Minibinder mutations against a bacterial molybdenum cofactor carrier

A phenylalanine on a surface loop marks this site on a bacterial molybdenum cofactor carrier, in a patch of aromatic side chains bordered by charged ones. The structures and binding changes below were all computed from modelled interfaces, not measured.

Target sequence: MIRQIVSGGQTGVDRAALDFAIKHGIDYFGFIPRNRRAEDGRIPDTYTFLVETESYDYRVRTVKNLIYADGTLIIYRYLIGGTRLTYQKCKELGKPLYLIAINRDFDFLKEREKFNNWLKNHRVSILNVAGNRESEARGIYGVSFRLLEHLLLPLEPKDSR

Starting binder, 83 residues: QRSEREREESRRELERMLAWLALLEAALDNGQITTAEMRRALEPIEEHVRARGGDSDPELLEAAREEIERLRAKVDRLERQAQ

Here is the predicted structure of the unmutated complex.
Amino acid sequence: MIRQIVSGGQTGVDRAALDFAIKHGIDYFGFIPRNRRAEDGRIPDTYTFLVETESYDYRVRTVKNLIYADGTLIIYRYLIGGTRLTYQKCKELGKPLYLIAINRDFDFLKEREKFNNWLKNHRVSILNVAGNRESEARGIYGVSFRLLEHLLLPLEPKDSR
Amino acid sequence: QRSEREREESRRELERMLAWLALLEAALDNGQITTAEMRRALEPIEEHVRARGGDSDPELLEAAREEIERLRAKVDRLERQAQ
């Protein structure tokens, strides 16, 4: 169903999406700032399938990513900074948008059904994943990684490794 | 241990790179990336392919090299047409 995960390469939700894609053999892509800029320094070269824009401005790559993708998933604790920009631009441009606010009692099965219906209804096969950077919402990397596994992987029994 | 898994991993990586090149070309054709972005994206791919000599599948490796050169020529042509 999802053919490609798109990410801006930032810490937090962005990085979780890249690591999720790599761990599970899902193709990824992303526009990233010039010089592979992120809040933790330079985005590691191990994330090979990324395209630097000509701008150091995070906002330029954020807008290019959401335009490139079929739809955007925002995982967030706070709708601020680049996360708010993504939200606003998706609304402004009429791009399909799905929001997941992180809380303690998250019901993954219910959210999974709603999210997968959203993917079908909007024919989303290239999914942009955005949300808070780690400094804005500590711990969001791990939460986002596990959330993506619950949303996008089959529910079949675990392998016997 | 190292022989079979290493060969399969190298083959899979070359296949991923060929798929990535096809994706980049489609994005270029659809106006989703610029020729400058494409040129920048090709550089690390070419370096990666060049570093993969040795026991890799020689036909697949040559296909990747040829595709990279074809895409560079395409970018050069498009940039000239935009002048």

In the starting model, the binder's Trp20, on helix 1, lay against that phenylalanine, target Phe49, along with Phe29 and Val51. A short binder loop reached target Phe31 and Tyr68, and helix 2 formed salt bridges with target Lys64 and Glu54. Each mutant was made from the incumbent, the best binder so far, and compared with it.

1. Gln32Leu with Glu37Ala ranked far worse, and no reliable pose emerged. The binder's loop residue Gln32 had rested on target Tyr68, while Glu37, on helix 2, had touched target Val51 and paired with Lys64. Alanine cannot form that salt bridge, a plausible cost, though the mutations were not separated.

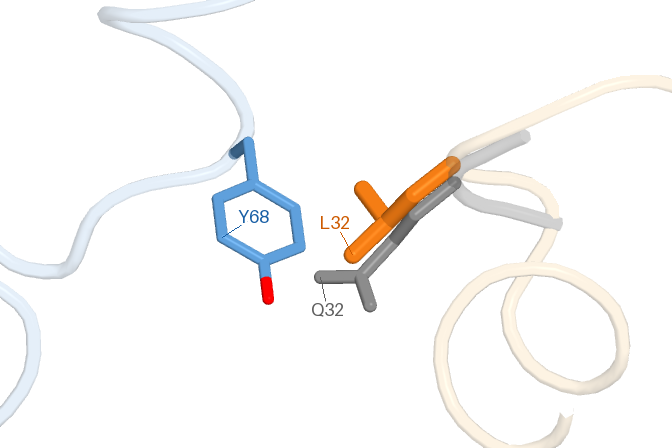
Gln32Leu beside target Tyr68, overlaid on the earlier pose, with the old side chain gray, the new one orange and the target blue. Only one of the repeated predictions is pictured each time, with dashes for its possible hydrogen bonds; the text goes by what most predictions agree on, which may be fewer bonds.

2. Met17Phe, Leu24Thr and Ile33Lys together were strongly disfavored by the calculation, which found no convincing complex. On helix 1, Met17 and Leu24 had only grazed target Thr48 and Val51, respectively. Ile33, in the loop, had packed against target Phe31, where a charged lysine may fit poorly, but any of the mutations could have been responsible.

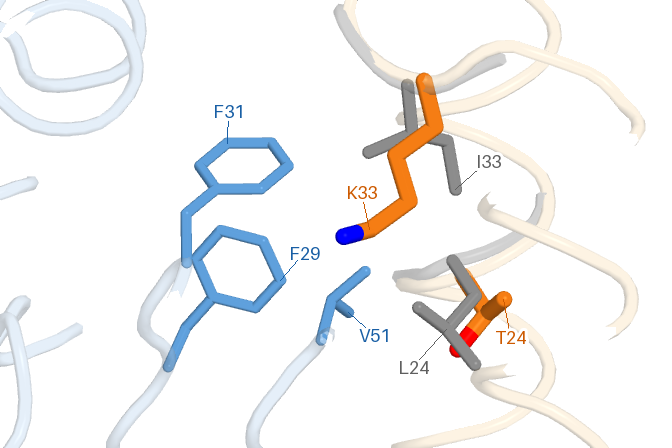
Ile33Lys and Leu24Thr overlaid on the earlier pose, near target Phe29, Phe31 and Val51.

3. Ala19Arg was predicted to bind more tightly and became the incumbent. The alanine on helix 1 had made no lasting contact, whereas the long, positive arginine reached target Asp27 and formed a salt bridge. The binder's Arg16 and Met17 also settled against target Phe49, so the gain may have included better seating of the helix.

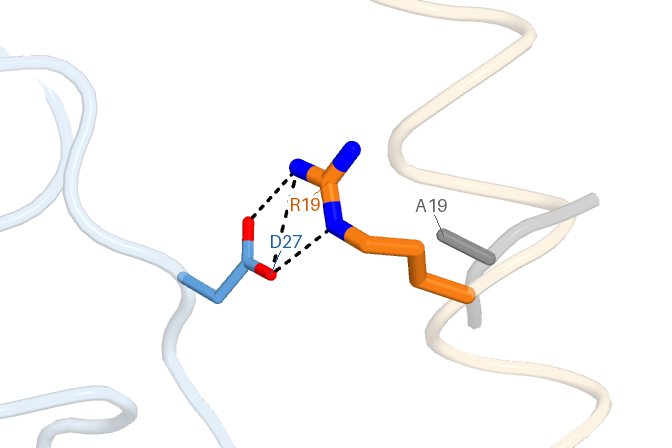
Ala19Arg with target Asp27.

4. Arg19Gln with Thr34Val was much less likely to bind, by the model, and its placement was uncertain. Neutral glutamine gave up the charge that had paired with target Asp27, and valine removed a hydroxyl from a loop residue that had brushed target Glu54. The starting design had docked without Arg19, so the lost salt bridge was probably not the whole explanation.

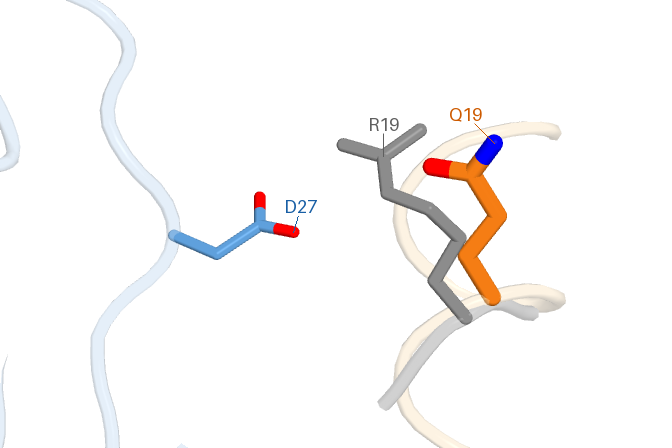
Arg19Gln with target Asp27.

5. Trp20Leu with Arg40Glu ranked far worse, leaving no dependable pose. The tryptophan had spread across target Phe29, Phe49, Leu50 and Val51, a surface that leucine probably could not cover as well. On helix 2, glutamate might have relieved the repulsion between Arg40 and target Arg34, but it also brought negative charge near target Glu52 and Glu54.

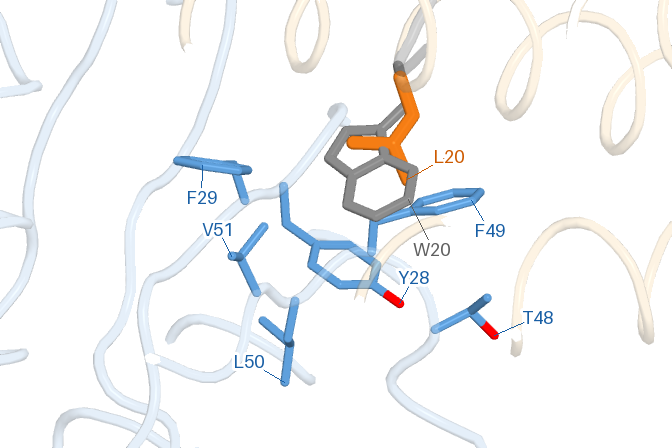
Trp20Leu overlaid on the earlier pose, among target Tyr28, Phe29 and Thr48 through Val51.

6. Leu24Ile with Arg40Ile was predicted to diminish binding sharply, and the model could not place the binder with confidence. Leu24 had made only glancing contact with target Val51, and Arg40 had sat near the like-charged target Arg34. Those contacts did not explain so large a loss.

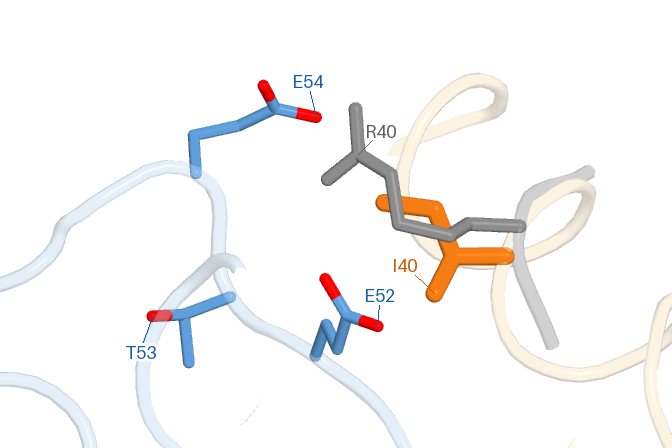
Arg40Ile overlaid on the earlier pose, near target Glu52, Thr53 and Glu54.

7. Ile33Val with Glu37Ile was heavily disfavored by the calculation and yielded no trustworthy pose. Valine shortened the side chain that had leaned on target Phe31. Isoleucine replaced a glutamate that had lain against target Val51 and Thr53 and paired with Lys64, again removing that charge alongside another mutation.

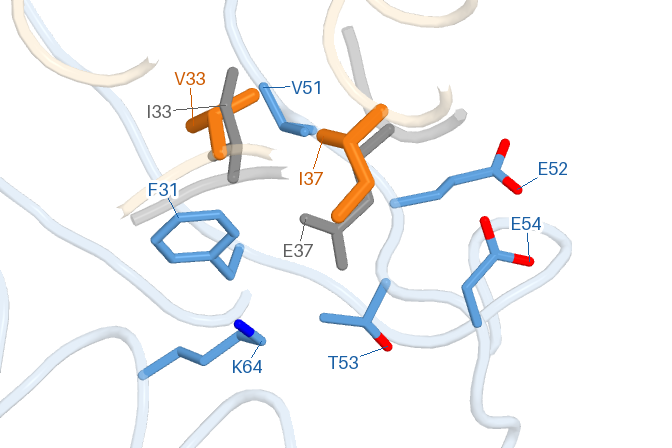
Glu37Ile and Ile33Val near target Phe31, Val51 through Glu54, and Lys64.

8. Trp20Tyr, Gln32Phe and Arg40Thr were together predicted to bind much more weakly, with no settled pose. They put a smaller ring on the target's Phe29 and Phe49 patch and removed the positive charge near target Arg34. They also added a rigid ring where Gln32 had touched target Tyr68 and made a backbone hydrogen bond with Lys64. No single mutation could be blamed.

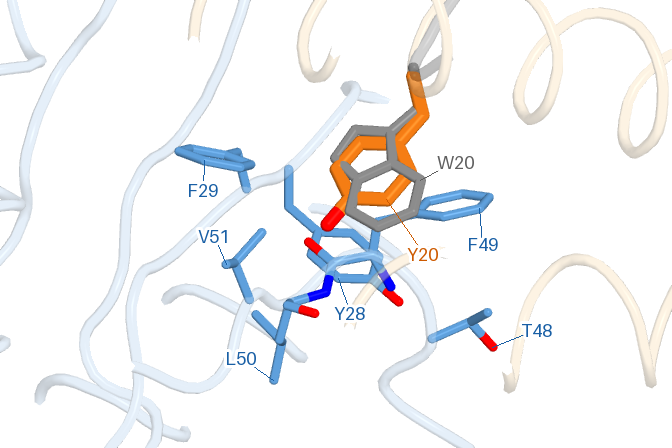
Trp20Tyr overlaid on the earlier pose, among target Tyr28, Phe29 and Thr48 through Val51.

9. Glu37Gln alone ranked far worse, and the binder lost its well-defined pose. Glutamine is nearly the same size as glutamate and still forms hydrogen bonds, but it carries no charge. This pointed to the salt bridge with target Lys64 as an anchor for helix 2.

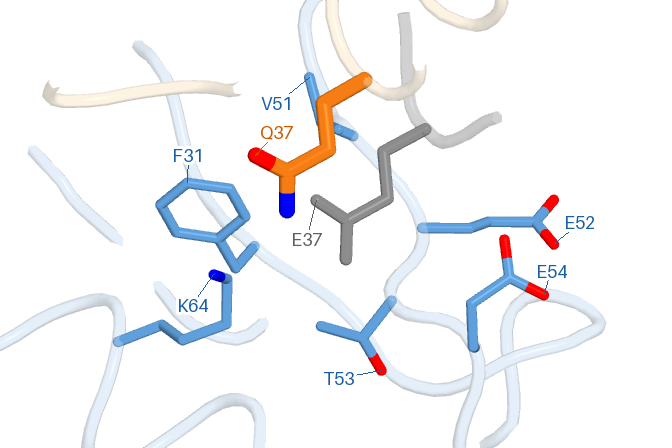
Glu37Gln near target Phe31, Val51 through Glu54, and Lys64.

10. Trp20Tyr, Glu25Asp and Pro44Arg were predicted to boost binding greatly, and all were carried forward. Tyr20 kept the packing on target Phe29 and Phe49 and added a hydrogen bond to the backbone of Leu50, so tyrosine itself probably had not caused the loss in mutant 8. Arg44 replaced a proline with no steady contact and paired with target Glu52, despite lying near Arg36 and Arg42. Removing proline may also have steadied helix 2. Position 25, on helix 1, stayed off the interface. Elsewhere, the binder's Glu13 and Leu23 gained contact with target Phe49 and Phe29, respectively, while Glu37 left target Val51. The credit could not be divided among the mutations.

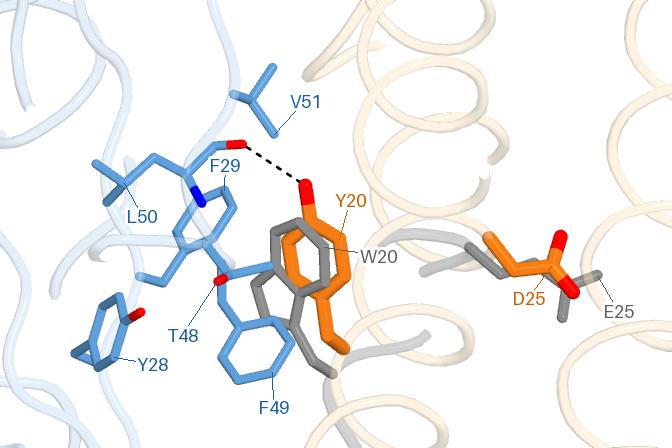
Trp20Tyr and Glu25Asp, shown with target Tyr28, Phe29 and Thr48 through Val51.

11. Gln32Ile ranked about level with the incumbent and was not kept. Isoleucine retained the contact with target Tyr68 and added Phe31, but the backbone hydrogen bond with Lys64 disappeared. The gain and loss may have cancelled.

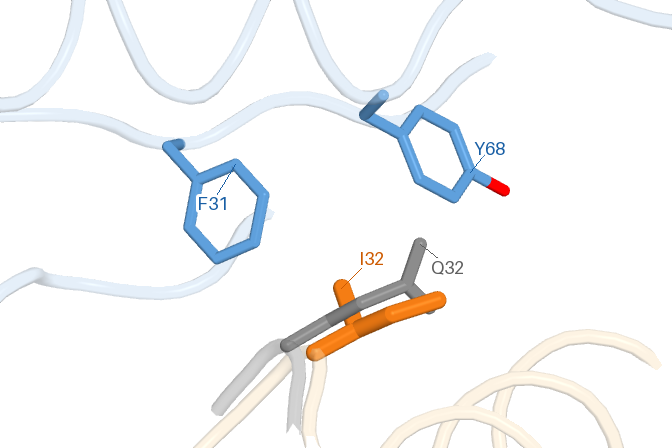
Gln32Ile with target Phe31 and Tyr68.

12. Gln1Gly with Gln32Met was more likely to bind, by the model, and became the incumbent. Flexible, unbranched methionine packed against both target Phe31 and Tyr68 while preserving the backbone hydrogen bond with Lys64. The binder's Arg40 also came near target Arg34. Position 1 made no steady contact before or after, making Met32 the likelier contributor, though it was not tested alone.

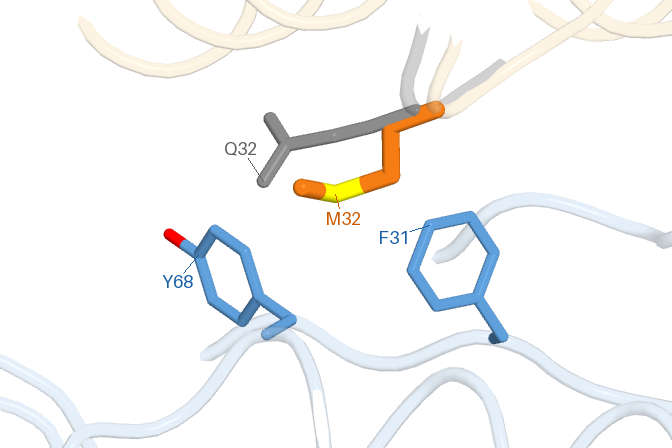
Gln32Met with target Phe31 and Tyr68.

13. Met17Glu with Tyr20Gly was strongly disfavored by the calculation. Glu17 still touched target Phe49, as methionine had, but Gly20 barely reached it, losing tyrosine's broad packing and its hydrogen bond to the target's Leu50 backbone. The binder's Glu13 and Arg16 also left Phe49, and Arg16 lost its salt bridge with target Asp27. Minor new contacts did not compensate. The missing ring was the likeliest cause, although glycine may also have loosened helix 1.

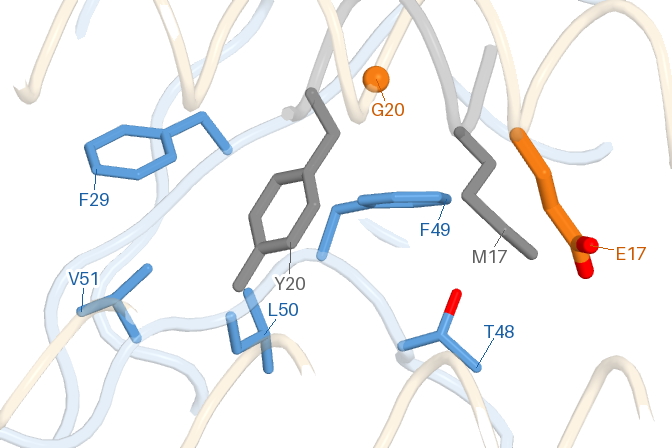
Tyr20Gly and Met17Glu with target Phe29 and Thr48 through Val51.

14. Arg16Ala with Arg40Thr left predicted binding essentially unchanged, and the incumbent stayed. Ala16 still touched target Phe49 but gave up contact with Gly25 and the salt bridge with Asp27, which the binder's Arg19 could still supply. Thr40 remained against target Glu52, shedding both the salt bridge to it and the repulsion from Arg34. Both arginines appeared dispensable in this background, unless opposing effects had balanced out.

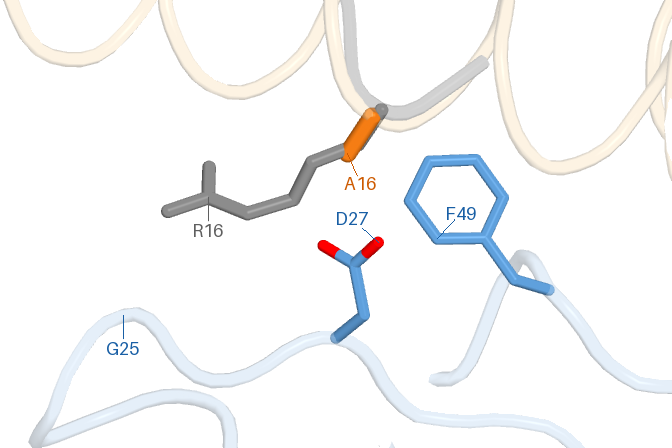
Arg16Ala with target Gly25, Asp27 and Phe49.

15. Glu37Ile, on its own, was predicted to bind far more weakly. Isoleucine still packed against target Thr53 and Glu54, but lost the salt bridge with Lys64 and a hydrogen bond to the Glu54 backbone. The binder's Tyr20 also slipped off target Val51, and Arg40 stopped packing on target Glu52. Removing the repulsion from target Glu54 evidently did not repay these losses.

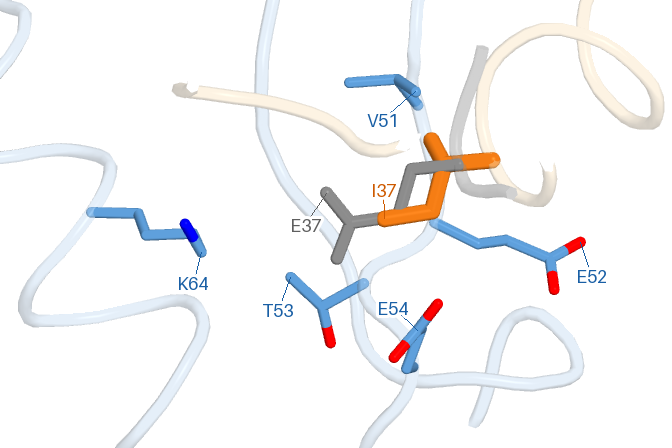
Glu37Ile with target Val51 through Glu54 and Lys64.

The best design overall was mutant 12, which carried Gln1Gly, Ala19Arg, Trp20Tyr, Glu25Asp, Gln32Met and Pro44Arg. It ranked far better than the start and had a confidently predicted interface.

Final binder: GRSEREREESRRELERMLRYLALLDAALDNGMITTAEMRRALERIEEHVRARGGDSDPELLEAAREEIERLRAKVDRLERQAQ

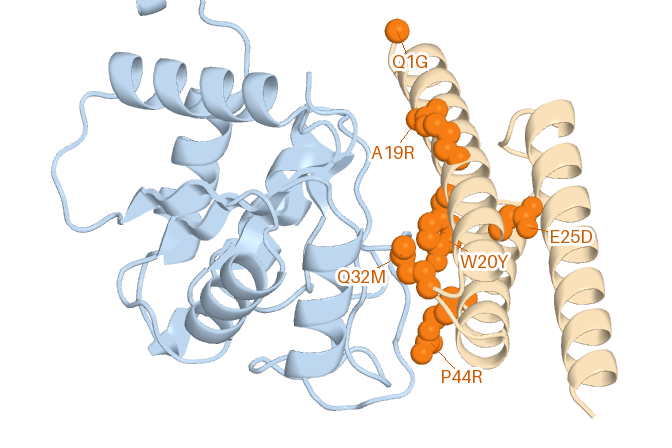
The whole final complex, with the target pale blue, the binder pale orange and side chains that differ from the start as orange spheres.

Against this target, the predictions favored an aromatic residue at binder position 20, covering target Phe29 and Phe49, with tyrosine also bonding to the Leu50 backbone. They favored glutamate at binder position 37, opposite target Lys64, and hydrophobic loop residues, Met32 and Ile33, against the target's Phe31 and Tyr68 patch. At the edges, binder Arg19 suited target Asp27, and binder Arg44, which arrived with other mutations, paired with target Glu52. Binder positions 16 and 40 seemed more forgiving in the final design. The clearest thing to avoid was removing the charge at position 37, even with glutamine. Mutants that lacked a ring at position 20 or replaced Ile33 were also disfavored, though always in combination with other mutations.